# Side-chain preferences of a minibinder against a Photobacterium YdhG-like protein

The surface covered by the binder on its target, a YdhG-like domain-containing protein from Photobacterium, consisted of strands rich in aromatic side chains, together with adjoining loops and several basic residues. The 67-residue minibinder lay across it with two helices. All structures and changes in binding described here were predicted by computation, and none was measured.

Target sequence: MSTLKTRPTQASVTAFIAALSDSQQQADSHQLLALLNELSGKTAVLWGDSLIGFGTYFYSNTAGKHFSWPMIAFSPRKGKLTLYFMLGFAAHQKQLKQLGKHKLGKSCLYIKRLQDINLSVLREMLNQHIAMMKQKYPCE

Starting binder sequence: NPELERKMQQMFQALMIEFMAVEEALYDALPSMSKEEQKRKKAEFEAMFKRDMAKFLARVAEMRRAQ

A model of the two together, with the target as the first chain:
Amino acid sequence: MSTLKTRPTQASVTAFIAALSDSQQQADSHQLLALLNELSGKTAVLWGDSLIGFGTYFYSNTAGKHFSWPMIAFSPRKGKLTLYFMLGFAAHQKQLKQLGKHKLGKSCLYIKRLQDINLSVLREMLNQHIAMMKQKYPCE
Amino acid sequence: NPELERKMQQMFQALMIEFMAVEEALYDALPSMSKEEQKRKKAEFEAMFKRDMAKFLARVAEMRRAQ
């Protein structure tokens, strides 16, 4: 599998979304792009083939090593949208009950379409999670 | 050594992207599994993630010592 050699610009994110074959995914992705840009204050960056990230957090271990990863991110995948909440969902349990149709992985929120969910609840969850990330990690 | 740090960051990013791909493949397969198999497969993914991350961090520490 190819390795990630460079990180693309904002233009690469726009081109990636435009290349999606599902027009509803294109529309939902543009809506998430705008929402996460607003909430994070960051320009989106494409990581790897399909991860649209906003901001960067830095993980340090006891040896002072620093690794970087998107603070908050989403990926349009076949038949779904995946949103990445790196601190998991323990703090969001009440909102998840009000969110609408979804599935959870360890750090992943899977939804089929944005119209299936309550966007004001999603906005609240994302805004809270960004604050949690900034509190726990150095972020840019 | 900035070049070594860049290489280790690229290795980290590749590992994280691979974990996301493995988790997505698991998620896509879940509807064909019983609830008990789903729980077992999710636990296997979690164990693999912890093990492989620990191996990565150990590898990074050795690369820095060899510098």
């Amino acid at each position: 599998m190819s390795t990630l050699k460079t990180r693309p610009t904002q233009a690469s994110v726009t081109a990636f979304i435009a290349a999606l074959s599902d027009s509803q995914q294109q529309a939902d992705s543009h809506q998430l792009l705008a929402l996460l840009n607003e909430l994070s204050g960051k320009t989106a960056v494409l990581w790897g083939d399909s991860l649209i990230g906003f901001g960067t957090y830095f993980y340090s271990n006891t040896a002072g090593k620093h690794f970087s990863w998107p603070m908050i991110a989403f990926s349009p995948r076949k038949g779904k949208l995946t949103l990445y909440f790196m601190l998991g969902f323990a703090a969001h349990q009440k909102q998840l009950k009000q969110l609408g149709k979804h599935k959870l992985g360890k750090s992943c929120l899977y939804i089929k379409r944005l119209q299936d969910i309550n966007l004001s609840v999603l906005r609240e969850m994302l805004n809270q999670h960004i604050a949690m990330m900034k509190q726990k990690y150095p972020c840019e | 050594n900035p070049e070594l740090e860049r290489k280790m960051q690229q290795m980290f990013q590749a590992l994280m992207i691979e974990f996301m791909a493995v988790e997505e493949a698991l998620y896509d397969a879940l509807p064909s599994m019983s609830k008990e198999e789903q729980k077992r497969k999710k636990a296997e993914f979690e164990a693999m993630f912890k093990r492989d991350m620990a191996k990565f961090l150990a590898r990074v520490a050795e690369m820095r010592r060899a510098q």

Each mutant was built on the incumbent, the best design up to that point, and compared with it. All replacements were in the binder, and target residues are identified as such.

## The tryptophan patch and neighbouring strands

Incorporating Q13->N + M16->Q was predicted to reduce affinity. On the first helix, Q13 had rested against target W47 and W69, whereas the shorter asparagine reached only the latter. Glutamine at 16 still met target W69, but offered a polar amide in place of methionine, and the binder shifted. Poorer coverage of the tryptophans was a plausible cause, and the starting design was retained.

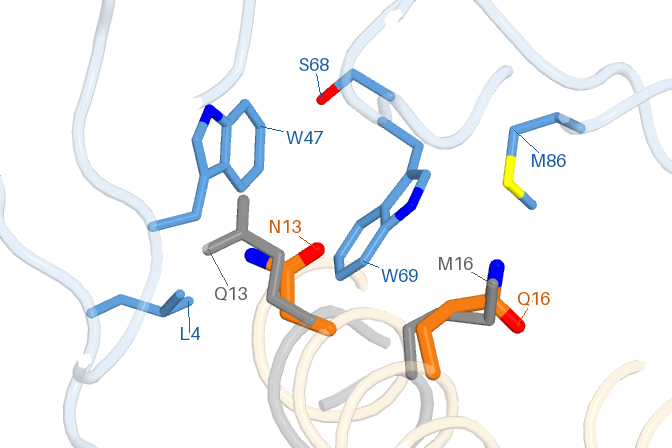
Q13->N + M16->Q near target W47, S68 and W69, with old side chains in gray, new ones in orange and target residues in blue. The close-ups each come from a single predicted structure, whose polar contacts are dashed; the text counts only contacts that most of the models share.

Tighter binding was computed for I17->F. The isoleucine, on the first helix, had only grazed target L4, G48 and W69, while phenylalanine settled against target W47, G48, L51 and W69. Its ring probably filled a hydrophobic space that isoleucine left partly empty. This mutant became the incumbent.

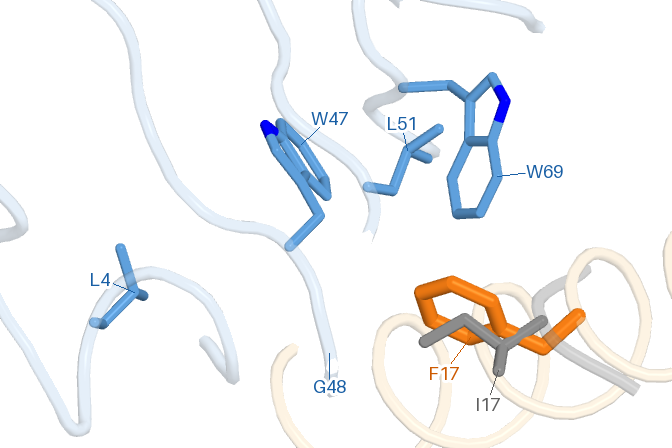
I17->F among target L4, W47, G48, L51 and W69.

The next mutant, L57->F + R64->P, was predicted to hurt binding. On the second helix, F57 kept the leucine's contact with target Y59 and added target N61 and F67, but proline lost the hydrogen bond from R64 to target H66. Proline also tends to disrupt helices, which may have outweighed the added packing. Neither replacement was kept.

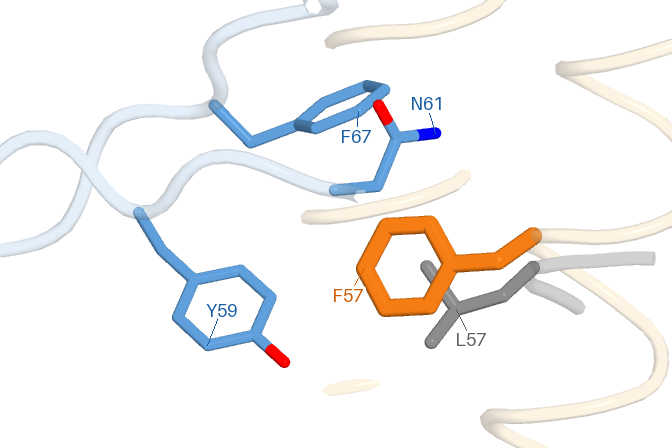
L57->F beside target Y59, N61 and F67.

Once M16->I + M20->A was introduced, binding was expected to fall far below that of the incumbent. Both methionines had lain against target W69, with M20 also reaching target L51 and Y84, and the mutant could not be placed reliably. Alanine presumably left a gap, and branched isoleucine may have fitted less readily than flexible methionine. The pair was discarded.

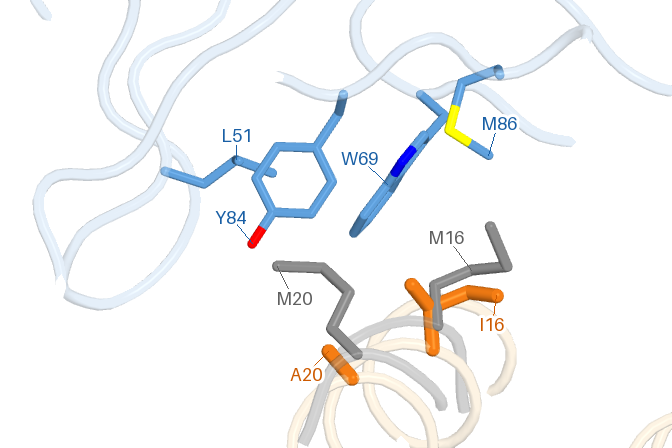
M16->I + M20->A laid onto the earlier design's pose, with target L51, W69, Y84 and M86.

Modelled binding after F17->W deteriorated. Tryptophan touched the same target residues as phenylalanine, so the local contacts did not explain the loss. Elsewhere, binder Q13 gained a hydrogen bond to the backbone of target T6, and binder R6 approached the like-charged target R7. The larger ring may have fitted less comfortably, and F17 stayed.

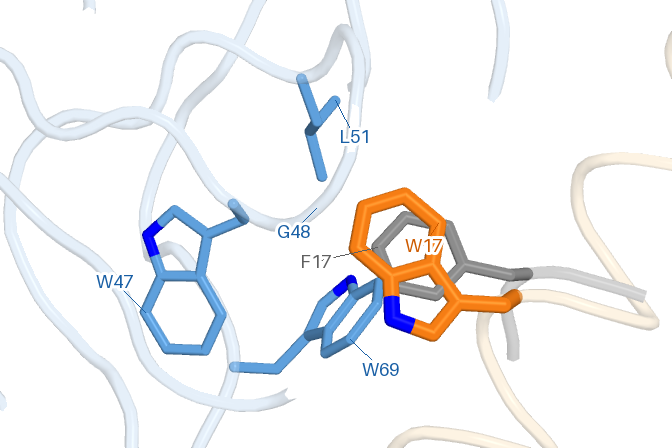
F17->W among target W47, G48, L51 and W69.

## The basic patch and the aromatic face

For M16->Q + E24->N, the prediction was much weaker affinity. E24, on the first helix, had formed salt bridges with target R77 and K80, while M16 had covered target W69. No dependable binding mode emerged. A short, neutral asparagine could not supply the same charge pairing, although its effect was not separable from that of the more polar residue at 16. The incumbent stood.

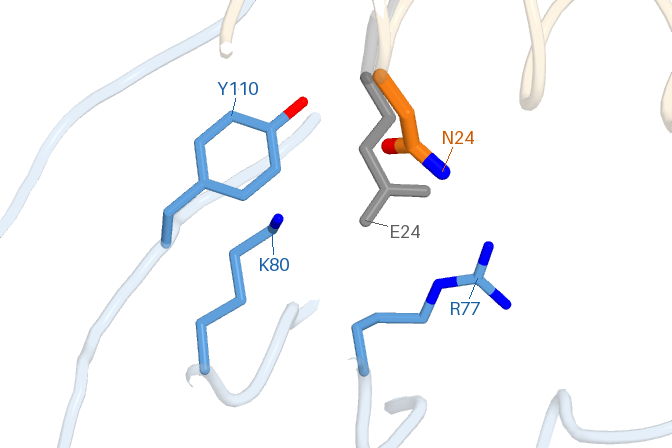
E24->N superimposed on the earlier design's pose, with target R77, K80 and Y110.

Incorporating E23->W + F56->V was predicted to reduce affinity sharply. E23 had lain along target G105 and K106, hydrogen bonding to the backbone of the latter, and F56 on the second helix had met target F67. The mutant's placement was uncertain. Tryptophan could not accept a hydrogen bond as a carboxylate does, and valine was probably too short to replace the ring. Both were dropped.

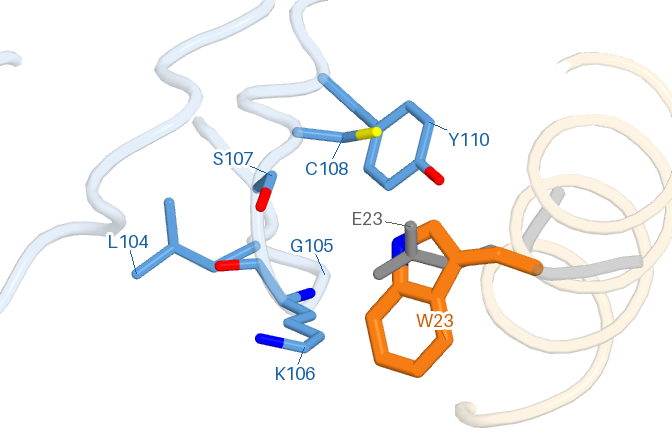
E23->W laid onto the earlier design's pose, beside target G105, K106, S107 and C108.

Much weaker binding was computed for F17->N + F56->V. Asparagine gave up the broad packing of F17 and merely brushed target W69, while valine scarcely reached target F67. A new salt bridge between binder E46 and target K106 apparently could not compensate for removing an aromatic ring from each helix, and the mutant was set aside.

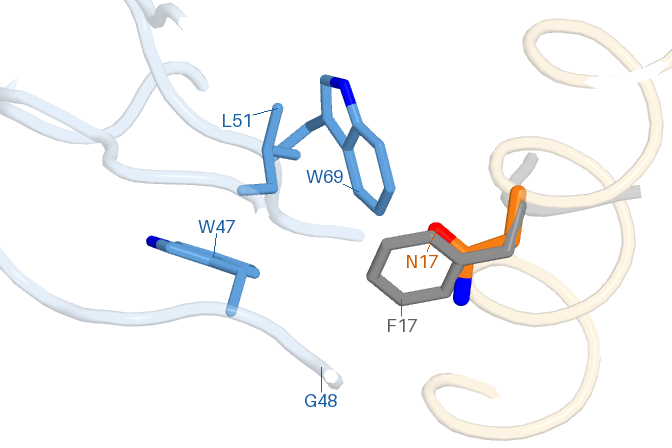
F17->N near target W47, G48, L51 and W69.

The next mutant, F12->Y + Y27->I, was predicted to hurt binding severely. Well apart on the first helix, F12 had nestled among target Y59, F67 and W69, and Y27 had leaned on target K80, K103 and Y110. No trustworthy pose was obtained. Burying a hydroxyl at 12 or losing reach at 27 could each have been costly, and neither replacement was adopted.

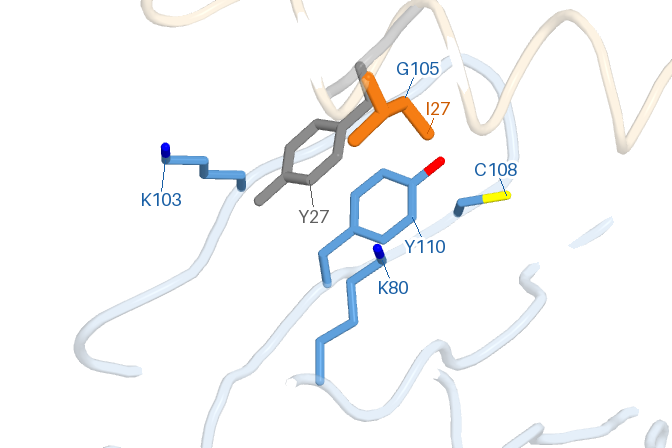
Y27->I superimposed on the earlier design's pose, with target K80, K103 and Y110.

## Around target K65

Once M8->Q + R64->D was introduced, binding was expected to increase relative to the incumbent. Position 8 exchanged methionine packing against target F67 for a glutamine hydrogen bond to target K65. Position 64 exchanged its hydrogen bond to target H66 for a salt bridge with that same lysine. Polar partners from both helices plausibly suited its positive charge, and the replacements were carried forward together.

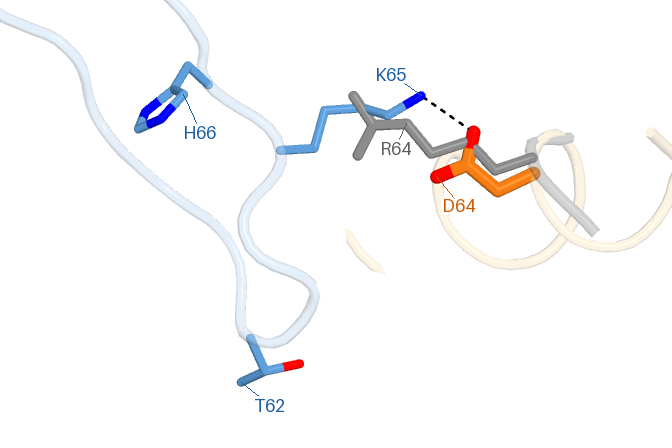
R64->D beside target T62, K65 and H66.

Modelled binding after Q8->R + E24->R deteriorated greatly. Q8 had hydrogen bonded to target K65, and E24 had paired with target R77 and K80. The mutant had no well-defined position on the target, probably because the arginines brought positive charge to sites that were already positive. It was not retained.

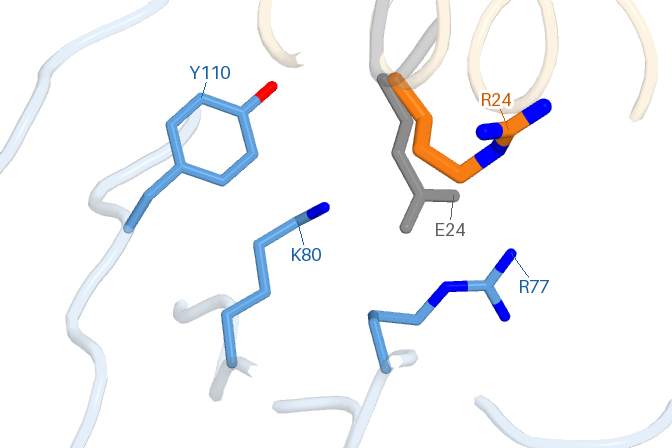
E24->R laid onto the earlier design's pose, with target R77, K80 and Y110.

For E5->D + Q13->S, the prediction was essentially unchanged affinity. Near the start of the first helix, E5 had hardly touched target K65, whereas aspartate formed a salt bridge with it. Serine, however, lost the packing of Q13 against target W47 and only skimmed target W69. A gain and a loss may have cancelled, and the incumbent remained.

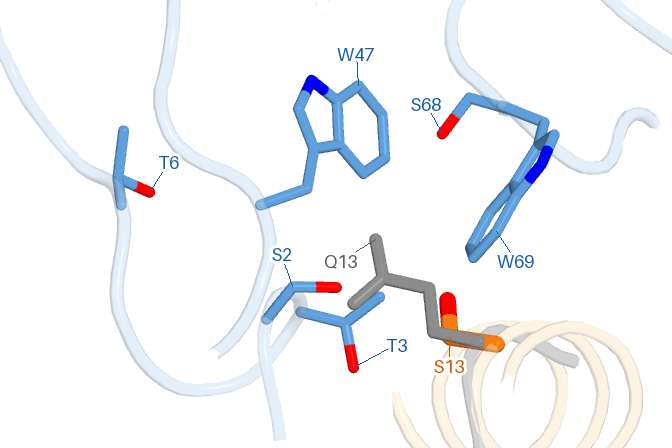
Q13->S near target T6, W47, S68 and W69.

## The hydrophobic centre and its flanks

Incorporating M20->W + F56->T was predicted to reduce affinity. Tryptophan preserved the methionine's contacts, reached target M86 and hydrogen bonded to target S107, but threonine lost hold of target F67. Binder Q9, F17 and Y27 also lost packing against target S68, G48 and Y110, respectively. Despite some new contacts elsewhere, crowding at 20 or the missing ring at 56 may have dominated. The pair was rejected.

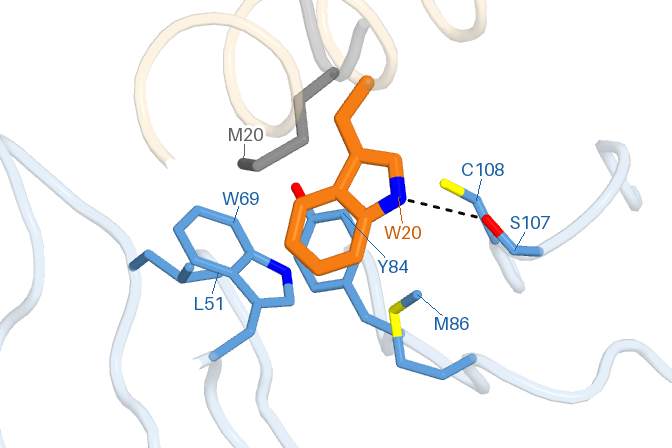
M20->W among target L51, W69, Y84, M86 and S107.

Tighter binding was computed for Q13->V + M20->L. Valine kept contact with target W47 and W69 through a wholly nonpolar side chain, and leucine retained target W69 and Y84 while releasing target L51. Binder F12 gained packing against target S68, and binder E23 gained hydrogen bonds to target S107 and the backbone of target C108. The compact hydrophobic pair may have seated the helix better, and both entered the incumbent.

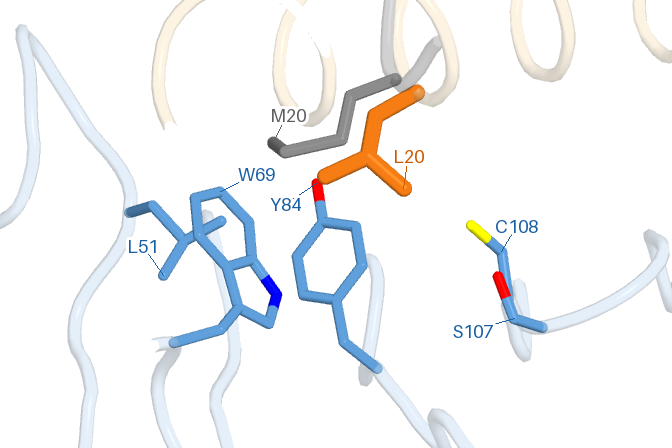
M20->L near target L51, W69, Y84, S107 and C108.

The next mutant, E24->D + F56->V, was predicted to hurt binding. Aspartate kept the salt bridge to target K80 but not that to target R77, suggesting that length mattered as well as charge. Valine made no persistent contact, although binder L57 now touched target F67, and binder E23 lost its recently gained hydrogen bonds. E24 and F56 were kept.

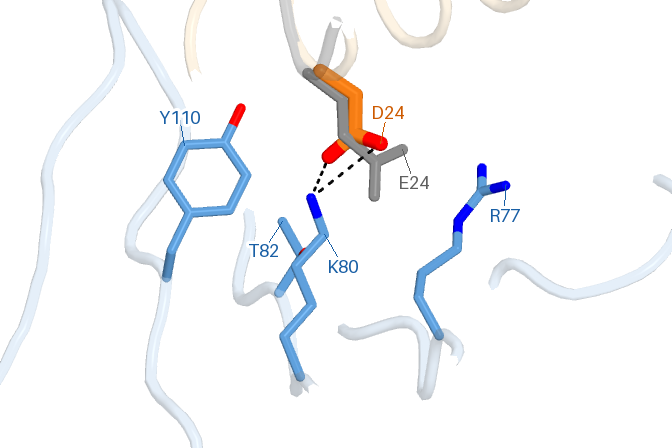
E24->D beside target R77, K80, T82 and Y110.

Once E5->D + F49->Q was introduced, binding was expected to rise above that of the incumbent. D5 again formed a salt bridge with target K65. On the second helix, F49 had made no lasting target contact, whereas glutamine hydrogen bonded to target K106, and binder M53 came to rest against target Y59. Engaging lysines on both flanks probably helped, though neither replacement was tested alone. This mutant became the incumbent.

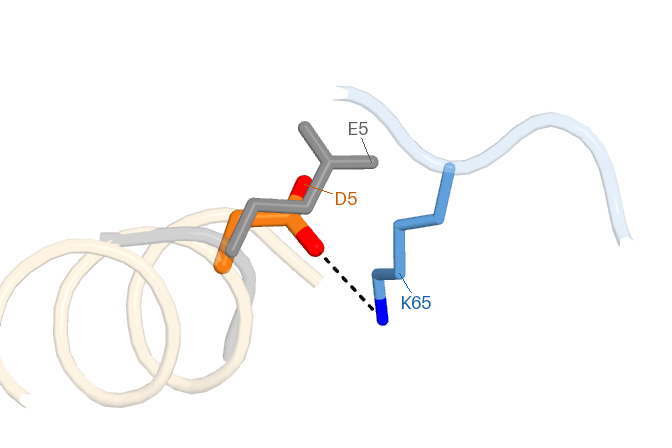
E5->D beside target K65.

Modelled binding after Q9->M + E24->Q deteriorated greatly. Q9 had hydrogen bonded to the side chain and backbone of target S68, and E24 had paired with target R77 and K80. The binder adopted a different pose, in which M9 grazed target D49 and Q24 hydrogen bonded to target Y57 and Y137. The original polar contacts may have held the first helix in register, and the mutant was discarded.

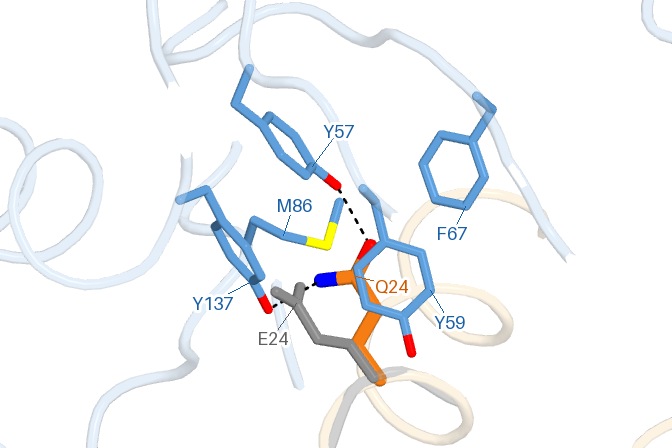
E24->Q with the old binder laid onto the new pose, near target Y57, Y59, M86 and Y137.

For F17->M + V60->W, the prediction was much weaker affinity. Methionine kept most of the ring's partners but lost target G48, while tryptophan on the second helix touched target K65 in addition to target F67. Binder Q8 lost its hydrogen bond to that lysine, and binder F12 and M53 lost some packing, although binder L57 gained some. Poorer filling at 17 or excess bulk at 60 could have been responsible, and neither was adopted.

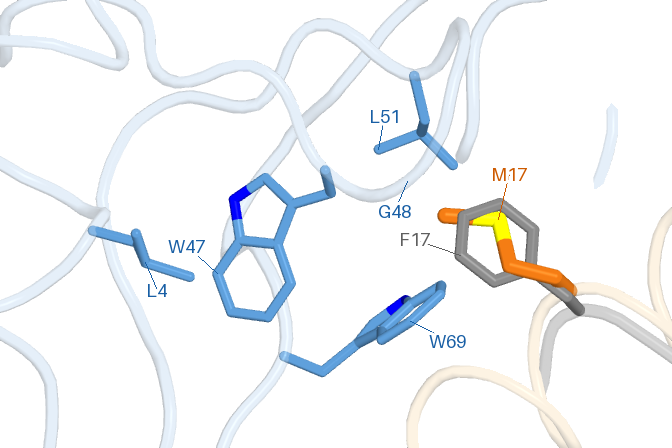
F17->M among target L4, W47, G48, L51 and W69.

## The interface as a whole

The best design combined E5->D + M8->Q + Q13->V + I17->F + M20->L + F49->Q + R64->D. It was predicted to bind far better than the starting design, and its interface was modelled with confidence.

Final binder sequence: NPELDRKQQQMFVALMFEFLAVEEALYDALPSMSKEEQKRKKAEFEAMQKRDMAKFLARVAEMDRAQ

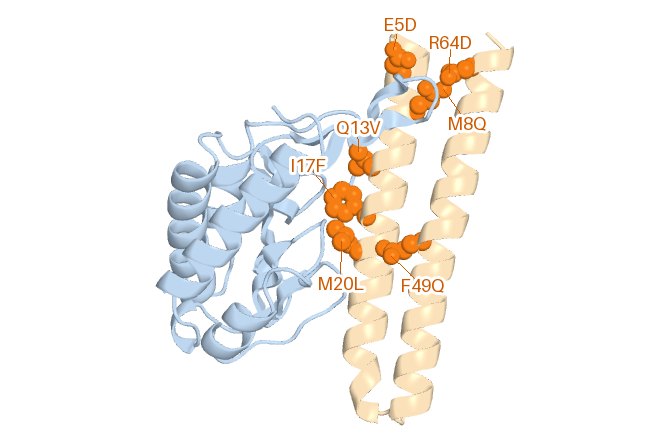
The final complex, with the target in pale blue, the binder in pale orange and side chains that differ from the start as orange spheres.

The predictions favored a hydrophobic first-helix face over target W47, L51, W69 and Y84, supplied by binder V13, M16, F17 and L20, with binder F12, F56 and V60 covering target F67. The clearest preference was at 17, where single replacements placed phenylalanine above both isoleucine and tryptophan. Preferences elsewhere were inferred from paired replacements and were less certain.

Around this centre, the predictions favored acids and amides matched to the target's polar groups: binder D5, Q8 and D64 at target K65, binder Q9 at target S68, binder E23 and Q49 at the loop bearing target K106, and a full-length glutamate at 24 for target R77 and K80. They argued against shortening, neutralizing or reversing that acid, removing the ring at 17 or 56, placing a polar residue at 16, using a very small or very large side chain at 20, adding bulk at 23 or 60, and introducing proline at 64.